Interviewer: The target is the SMc04008-like domain-containing protein: MSEISPEQRTAFEAAAFRRLLEHLRERSDVQNIDLMNLAGFCRNCLSNWYREAAEASGVPMSKEESREIVYGMPYEEWRTQNQGEASPEQKAAFERNRPKE

The starting antibody Fv, numbered sequentially along each chain, is: VH: EVQLVQSGAEVKKPGESLKISCKGSGYNSSGFMIGWVRQMPGKGLEWMGLILAGFSNEEYSPSFQGQVTISADKSITTAYLQWSSLKASDTAMYYCARLPIRPKEGEHSWGQGTLVTVSS VL: DIVMTQTPLSSPVTLGQPASISCRSSQSLKNFQGKTLLSWLQQRPGQPPRLLIYEASNRDSGVPDRFSGSGAGTDFTLKISRVEAEDVGVYYCMQILQETGTFGGGTKVEIK

Backbone model:
């Protein structure tokens, strides 16, 4: 146990991080604001940390690129699926139920 | 308890830049989250976006994406709202608010407002 | 964005009479814990907004008990049991279920 090599430690940390990202992707019912309230960080914080590490190592990385790594898709696509505009069905239901004058 | 103090009123011309501030006090031991709200004269409240200070994590409402810049300096617990080129339609009152609100833990969740007047 | 529809736009009320304000959301405001993230704000003339009600029905500290919130699903109501002169202002429903919030259009309460 205390004999984990630096290379093994890095590999284990990377595997745990990938598992964390997989779990967060399965929990899209949990919004970033919920994570902030509970734990003081969110998916976008993970993206910023990843980007910071890449830049510290001399690898240029845009905000959009780091978000794609964490979300597994372009961030705006994730927003549309999980936070964005109401779906056509939701919009239709809203229109059917709009209060009358 | 949290208090939010905004910078003073501004009178500007179209095309000028502007940066207004929202300084928090009594709230700086962990990341703090500040949202910005616009109220055009005689109109309702509009959500502009937010930032989690300390993580450079800003998000914008769709209609404000690309229109303003939200930033923060955690070391002085201050959030900023910035325009690179003001328009007359930017004339409004701008409020900052602490987010997410946990009412039991927060008092004065809103800043006093910054009136921005843009006219030629 | 989640659309918040508020009615009426204006509510002139005789002093001492009740007022009722309706807010409807384009989708459920429940978060993953089952909490309904609907707030009511009061904005008195010339003042910043003030939180009245959070989580649909809980009064913020210092809010008089003549204010009550109710609602489930996508339909919410703020009631003022007896309107006082100090209640004049504009009332907004607000949600911040996701990273960006939205407001209702506002309801102006004024004394007849």
């Amino acid at each position: 146990m205390s004999e984990i090599s630096p290379e093994q430690r890095t590999a284990f940390e990377a595997a745990a991080f990938r598992r964390l990202l997989e779990h967060l992707r399965e929990r899209s019912d949990v919004q970033n604001i919920d994570l902030m309230n509970l734990a003081g960080f969110c998916r976008n914080c993970l993206s910023n940390w990843y980007r910071e590490a890449a830049e510290a190592s001399g690898v240029p990385m845009s905000k959009e690129e780091s978000r794609e790594i964490v979300y597994g898709m372009p961030y705006e696509e994730w927003r549309t699926q999980n936070q964005g505009e109401a779906s056509p069905e939701q919009k239709a239901a809203f229109e059917r139920n709009r209060p009358k004058e | 308890e949290v208090q939010l103090v905004q910078s003073g009123a501004e009178v500007k011309k179209p095309g000028e830049s502007l940066k207004i501030s929202c300084k928090g006090s009594g709230y700086n031991s962990s990341g703090f989250m500040i949202g910005w709200v616009r109220q055009m004269p005689g109109k309702g409240l509009e959500w502009m976006g937010l930032i989690l200070a300390g993580f450079s994590n800003e998000e914008y409402s769709p209609s404000f994406q690309g229109q303003v810049t939200i930033s923060a300096d955690k070391s002085i617990t201050t959030a900023y709202l910035q325009w690179s080129s003001l328009k007359a339609s930017d004339t409004a009152m701008y409020y900052c608010a602490r987010l997410p609100i946990r009412p039991k833990e927060g008092e004065h969740s809103w800043g006093q407002g910054t009136l921005v007047t843009v006219s030629s | 964005d989640i659309v918040m529809t508020q009615t009426p736009l204006s509510s002139p009320v005789t002093l001492g009479q009740p007022a009722s304000i309706s807010c409807r959301s384009s989708q459920s405001l429940k978060n993953f814990q089952g909490k309904t993230l609907l707030s009511w704000l009061q904005q008195r003339p010339g003042q910043p907004p003030r939180l009245l009600i959070y989580e649909a029905s809980n009064r913020d500290s210092g809010v008089p008990d003549r204010f009550s919130g109710s609602g489930a699903g996508t339909d919410f109501t703020l009631k003022i049991s007896r309107v006082e002169a100090e209640d004049v202002g504009v009332y907004y429903c607000m949600q911040i279920l996701q990273e960006t919030g939205t407001f209702g259009g506002g309801t102006k309460v004024e004394i007849k």

Designer: All structures and outcomes here are computed, not measured.

Interviewer: Is predicted binding enhanced by VH p.Pro100Met + VL p.Asn31Tyr?

Designer: No, predicted binding is greatly diminished. Originally, VH Pro100 rests against target Asn37, and VL Asn31 hydrogen-bonds to target Asp34. The larger replacements may not fit, but the variant cannot be placed reliably.

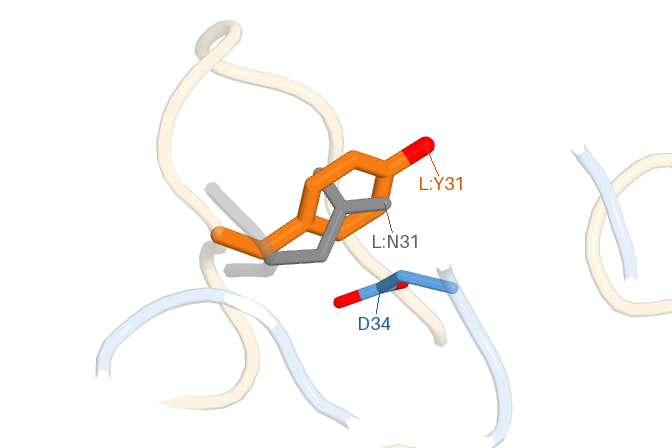
VL p.Asn31Tyr is overlaid on the earlier pose beside target Asp34, with the old side chain gray, the new orange and the target blue. In every panel, a dashed line is a polar contact in that particular model; the text follows the consensus of the predictions, so the two can differ.

Interviewer: Does VH p.Met33Ile + VH p.Ser56Asn + VL p.Gln27Thr weaken the predicted interaction?

Designer: No, the modelled interaction is essentially unaffected. VH Ile33 keeps target Met36 but loses target Ile33, while VL Thr27 stays peripheral. VH Asn56 retains the backbone hydrogen bond to target Asn48.

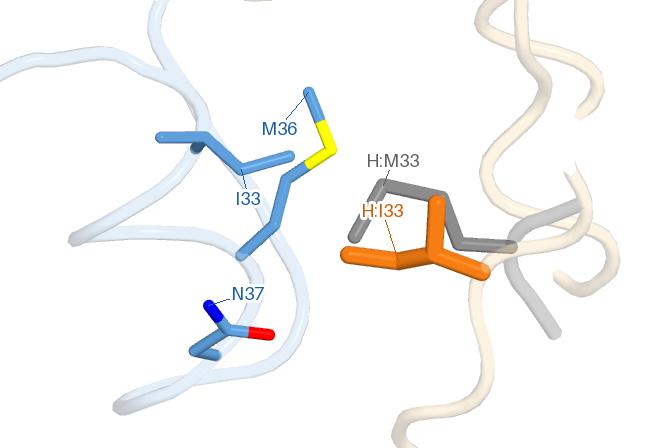
VH p.Met33Ile appears with target Ile33, Met36 and Asn37.

Interviewer: Would VH p.Leu52Ile + VL p.Asn31Thr + VL p.Leu97Ile help or hurt?

Designer: Hurt badly, the prediction says, leaving no trustworthy pose. Branching nearer the backbone might disturb VH Leu52's packing against target Met36, or VL Asn31's bond to target Asp34 may be missed.

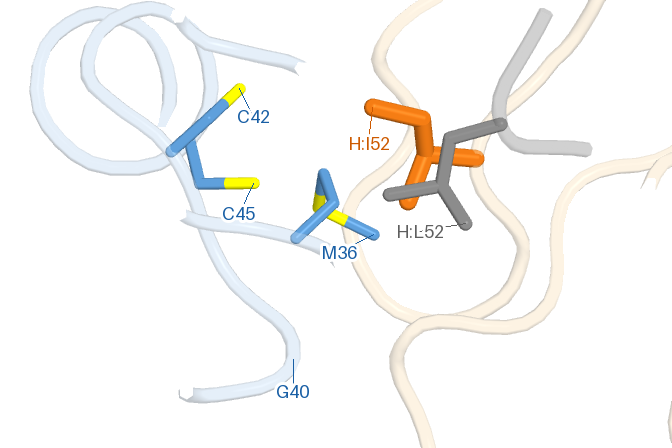
VH p.Leu52Ile appears with target Met36, Gly40, Cys42 and Cys45.

Interviewer: Is VH p.Arg102Lys + VL p.Ile96Asn + VL p.Glu99Arg expected to bind worse?

Designer: Yes, far worse in the model, with no dependable placement. VL Glu99 hydrogen-bonds to target Asn32, Asn44 and Tyr75, and arginine cannot replace it as an acceptor. VL Ile96, which meets hydrophobic target Ile33, also turns polar.

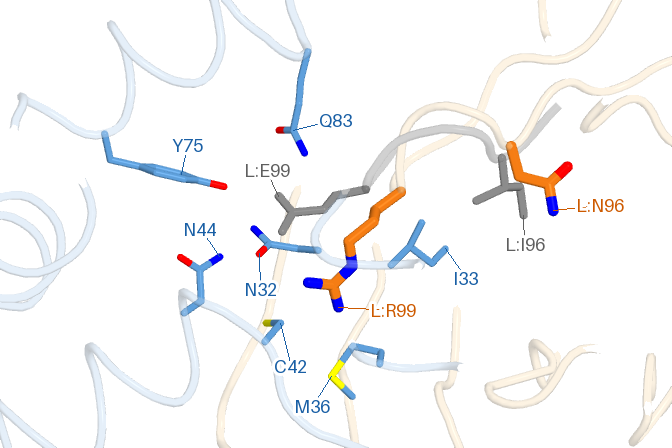
VL p.Ile96Asn + VL p.Glu99Arg is overlaid on the earlier pose near target Asn32, Ile33, Asn44 and Tyr75.

Interviewer: Would VH p.Arg102Val + VL p.Lys30Val + VL p.Leu97Ala be expected to bind less well?

Designer: No, better binding is predicted, and this replaces the start as the best design so far. None of these positions makes firm contact before or after. Elsewhere, VL Glu99 gains a hydrogen bond to target Gln83 while VH Phe55 loses one to target Asn48, so contacts don't clearly explain the gain.

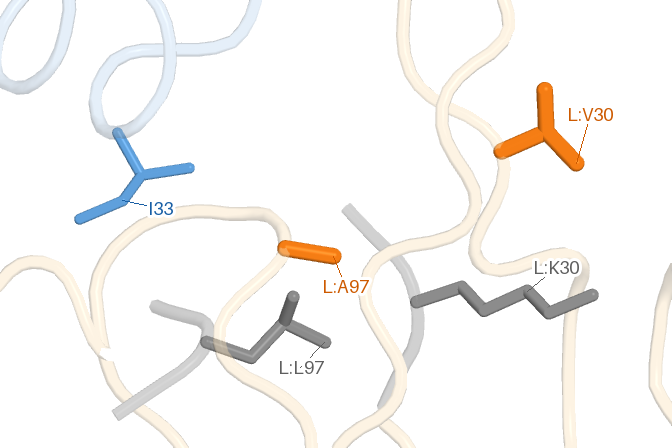
VL p.Lys30Val + VL p.Leu97Ala appears with target Ile33.

Interviewer: Say whether VL p.Asn31Asp + VL p.Phe32Arg raises computed binding.

Designer: It doesn't; predicted binding falls sharply, without a credible pose. VL Phe32 lies across target Asp29, Val30, Asp34 and Leu38. Arginine may lose that fit, and VL Asp31 may repel target Asp34.

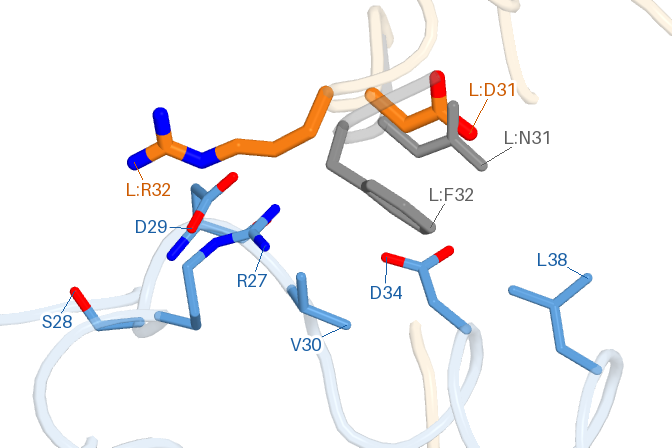
VL p.Asn31Asp + VL p.Phe32Arg is overlaid on the earlier pose near target Asp29, Val30, Asp34 and Leu38.

Interviewer: Is modelled binding enhanced by VH p.Phe55Gly + VL p.Ala97Ser?

Designer: No, computed binding is diminished. Glycine gives up the ring's packing against target Cys45 and Trp49, the pose shifts, and VH Leu52 loses target Met36. VL Ser97 remains marginal.

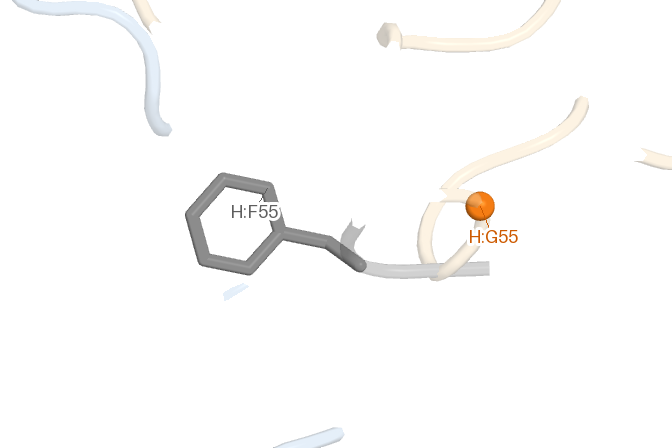
VH p.Phe55Gly is shown with the old binder overlaid on the new pose.

Interviewer: Does VH p.Phe55Gln + VH p.Asn57Tyr weaken the modelled interaction?

Designer: No, the predicted interaction tightens greatly, making this the best design so far. In CDR-H2, VH Asn57 touched target Asn44 and Cys45. Tyrosine also reaches target Met36 and Cys42 and hydrogen-bonds to Asn44, plausibly because a ring with a hydroxyl suits this partly greasy, partly polar patch. VH Gln55 trades ring packing for a backbone hydrogen bond to target Trp49, so either mutation could contribute.

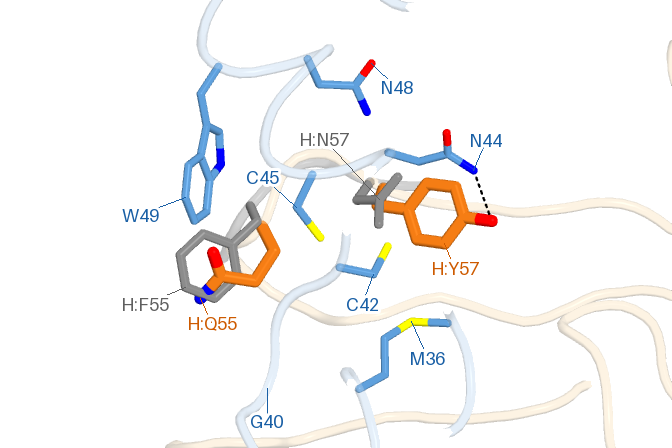
VH p.Phe55Gln + VH p.Asn57Tyr appears with target Met36, Cys42, Asn44, Cys45 and Trp49.

Interviewer: Would VH p.Tyr57Arg + VL p.Glu99Arg help or hurt?

Designer: Hurt severely, by prediction, and no reliable complex emerges. The tyrosine goes, along with the glutamate that bonds to target Asn32 and Gln83. Positive charges may also be unwelcome near target Arg67.

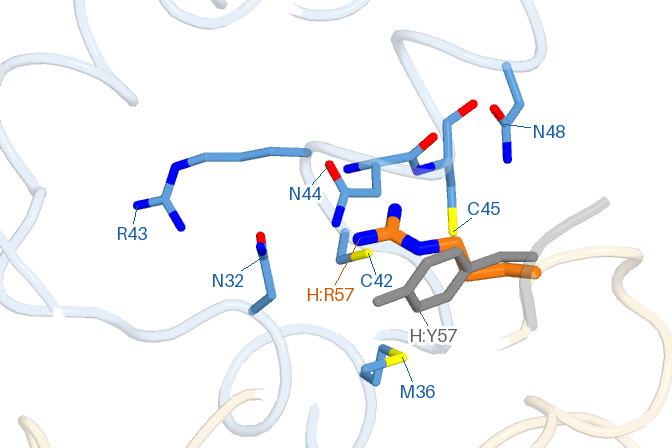
VH p.Tyr57Arg is overlaid on the earlier pose near target Met36, Cys42 and Asn44.

Interviewer: Is VH p.Tyr57Trp + VL p.Gln27Ser expected to bind worse?

Designer: Yes, much worse, as modelled. Tryptophan still packs, but loses target Cys45 and the hydrogen bond to target Asn44, and the pose moves. VL Ser27 drops a bond to target Gln83's backbone. An aromatic ring alone may not suffice.

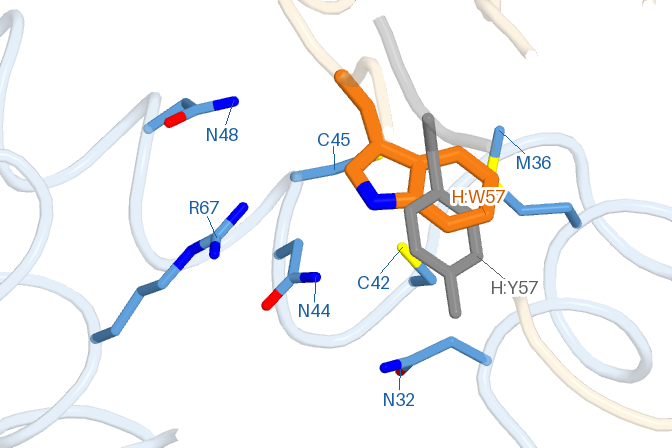
VH p.Tyr57Trp appears with target Asn32, Met36, Asn44 and Cys45.

Interviewer: Would weaker binding be expected from VH p.Tyr57Thr + VL p.Ile96Tyr + VL p.Glu99His?

Designer: Yes, far weaker binding is predicted. The shorter VH Thr57 bonds to target Asn48 but no longer covers target Met36 and Cys42. VL His99 exchanges glutamate's hydrogen bonds for contact with target Trp78 and Arg79, while VL Tyr96 keeps target Ile33.

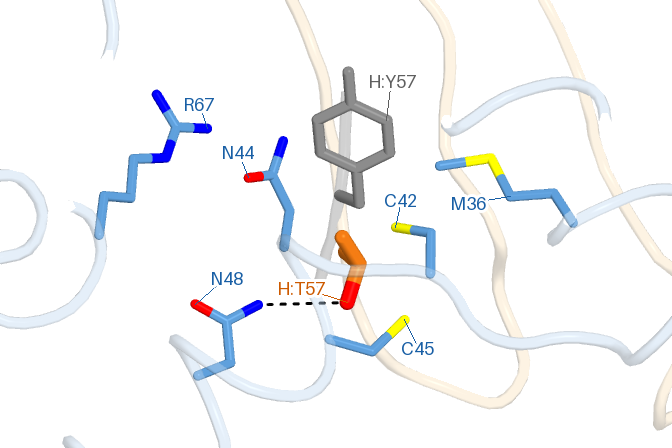
VH p.Tyr57Thr appears with target Met36, Cys42, Asn44 and Asn48.

Interviewer: Say whether VH p.Tyr57Leu + VL p.Phe32Gln raises predicted binding.

Designer: It doesn't; it lowers computed binding steeply. Leucine loses target Cys42 and the bond to target Asn44. VL Gln32 loses target Asp34 and Leu38, suggesting that both rings provide useful coverage.

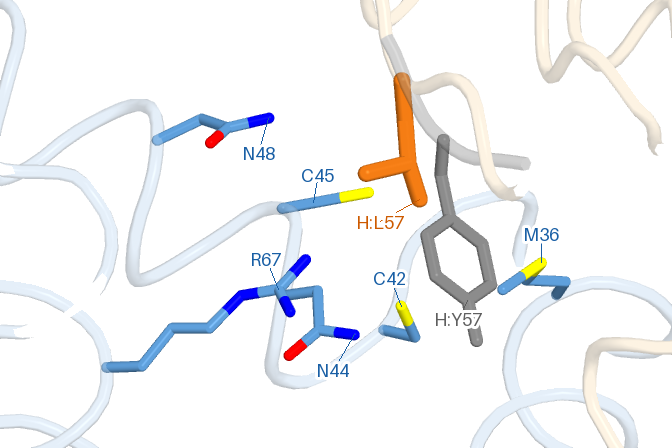
VH p.Tyr57Leu appears with target Met36, Cys42, Asn44 and Cys45.

Interviewer: Is computed binding enhanced by VH p.Ser56Arg + VH p.Pro100Glu + VL p.Ile96Arg?

Designer: No, predicted binding is diminished. VH Arg56 turns a hydrogen bond with target Glu52 into a salt bridge. However, VH Glu100 and VL Arg96 only graze target Asn37 and Ile33, and that lost packing may outweigh the bridge.

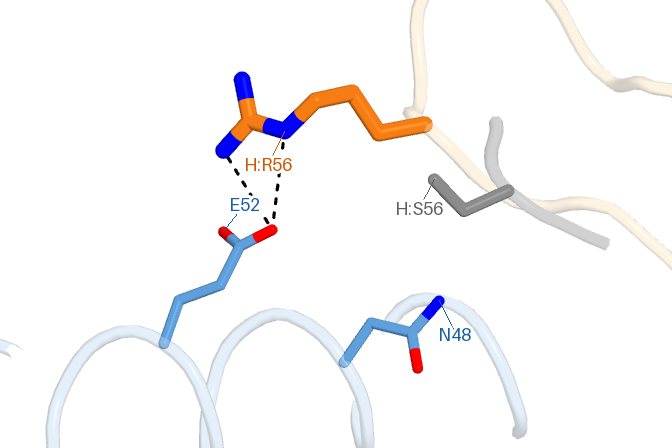
VH p.Ser56Arg appears with target Asn48 and Glu52.

Interviewer: Does VH p.Ser56Gly + VL p.Gln27Phe + VL p.Ile96Leu weaken the predicted interaction?

Designer: No, it is essentially unaffected in the model, and the variant isn't kept. Glycine loses target Glu52 but retains the backbone bond to target Asn48. VL Phe27 swaps a hydrogen bond for packing against target Gln83 and Gly84, and VL Leu96 still meets target Ile33.

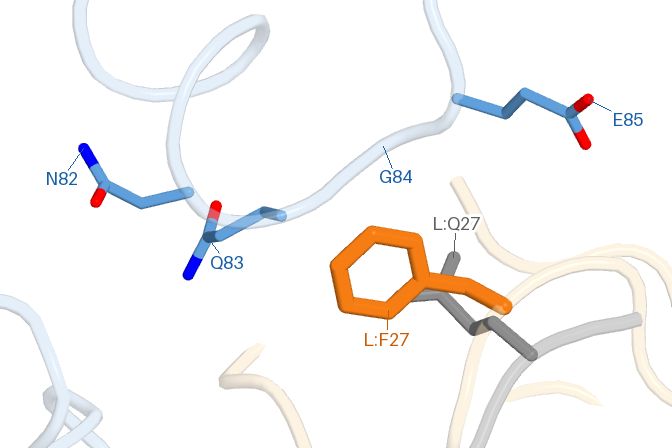
VL p.Gln27Phe appears with target Asn82, Gln83, Gly84 and Glu85.

Interviewer: Would VH p.Tyr57Ser + VL p.Asn31Arg help or hurt?

Designer: It is predicted to hurt greatly, with no convincing pose. Serine is probably too small to cover tyrosine's patch, and arginine may not fit where VL Asn31 bonds to target Asp34, despite the complementary charge.

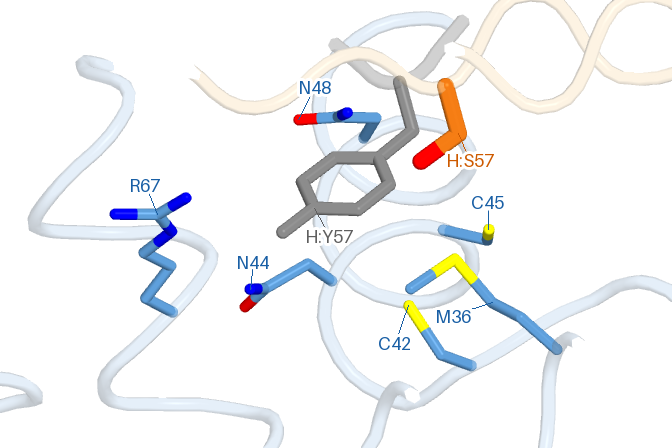
VH p.Tyr57Ser is overlaid on the earlier pose near target Met36, Cys42 and Asn44.

Interviewer: Is VL p.Ile96Leu + VL p.Gly101Pro predicted to bind worse?

Designer: Yes, worse binding is expected. VL Leu96 now only brushes target Ile33, and VH Pro100 loses target Asn37. VL position 101 makes no lasting contact either way, but since leucine was tolerated earlier, proline may be distorting CDR-L3.

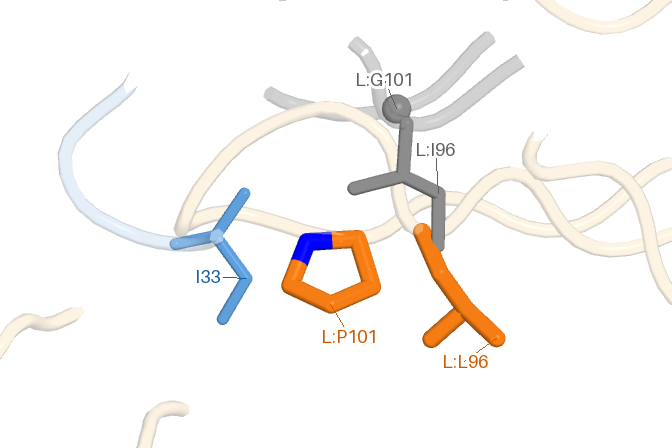
VL p.Ile96Leu + VL p.Gly101Pro appears with target Ile33.

Interviewer: Would VH p.Ser56Thr + VL p.Phe32Leu be expected to bind less well than the best design so far?

Designer: Yes, much weaker binding is predicted. VH Thr56 loses the bonds to target Asn48 and Glu52, perhaps through its branching. VL Leu32 merely skims the patch phenylalanine covered, and VL Asn31's bond to target Asp34 disappears.

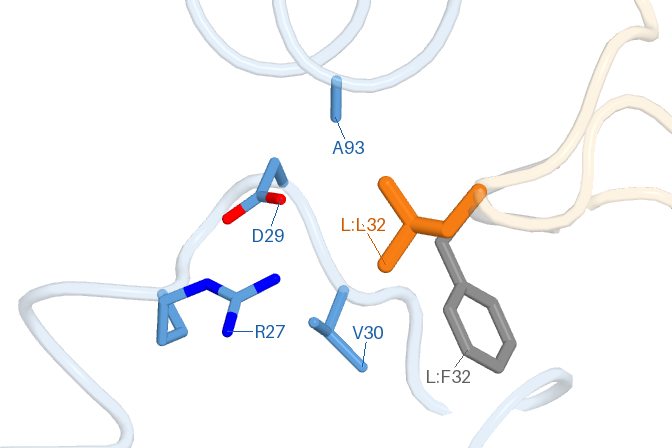
VL p.Phe32Leu appears near target Arg27, Asp29 and Val30, with the old binder overlaid on the new pose.

Interviewer: Say whether VH p.Leu52Thr + VL p.Glu99Thr raises predicted binding.

Designer: It doesn't; modelled binding drops sharply. VH Thr52 loses leucine's packing against target Met36 and Gly40. VL Thr99 touches target Asn32 and Ile33 without glutamate's hydrogen bonds. Both threonines may be too short.

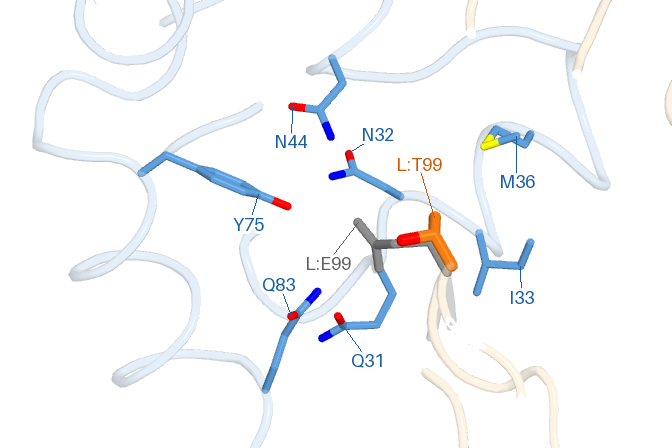
VL p.Glu99Thr appears with target Asn32, Ile33 and Gln83.

Interviewer: Which design is best overall?

Designer: The one carrying VH p.Phe55Gln + VH p.Asn57Tyr + VH p.Arg102Val + VL p.Lys30Val + VL p.Leu97Ala. It is predicted to bind far better than the start, with moderate confidence in its interface: VH: EVQLVQSGAEVKKPGESLKISCKGSGYNSSGFMIGWVRQMPGKGLEWMGLILAGQSYEEYSPSFQGQVTISADKSITTAYLQWSSLKASDTAMYYCARLPIVPKEGEHSWGQGTLVTVSS VL: DIVMTQTPLSSPVTLGQPASISCRSSQSLVNFQGKTLLSWLQQRPGQPPRLLIYEASNRDSGVPDRFSGSGAGTDFTLKISRVEAEDVGVYYCMQIAQETGTFGGGTKVEIK

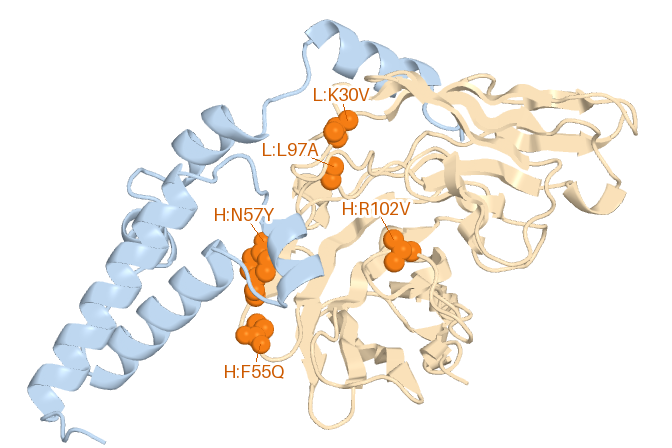
The final complex shows the target in pale blue, the binder in pale orange and the changed side chains as orange spheres.

Interviewer: What does this target want from a binder?

Designer: In VH, the predictions favor Tyr57, alongside Gln55, to cover target Met36, Cys42 and Cys45 and bond to target Asn44. They also favor hydrophobic VH Leu52 against target Met36, compact VH Pro100 against target Asn37, and a VH residue 56 that preserves the backbone bond to target Asn48.

In VL, they favor small, neutral Asn31 beside target Asp34, aromatic Phe32 over target Val30 and Leu38, an aliphatic residue 96 against target Ile33, and Glu99 accepting hydrogen bonds from target Asn32 and Gln83.

They argue against shrinking VH Tyr57 or VL Phe32, replacing packing residues with charged ones, reversing VL Glu99's charge, or stiffening VL Gly101. Every variant combines mutations, so these single-position preferences remain inferences.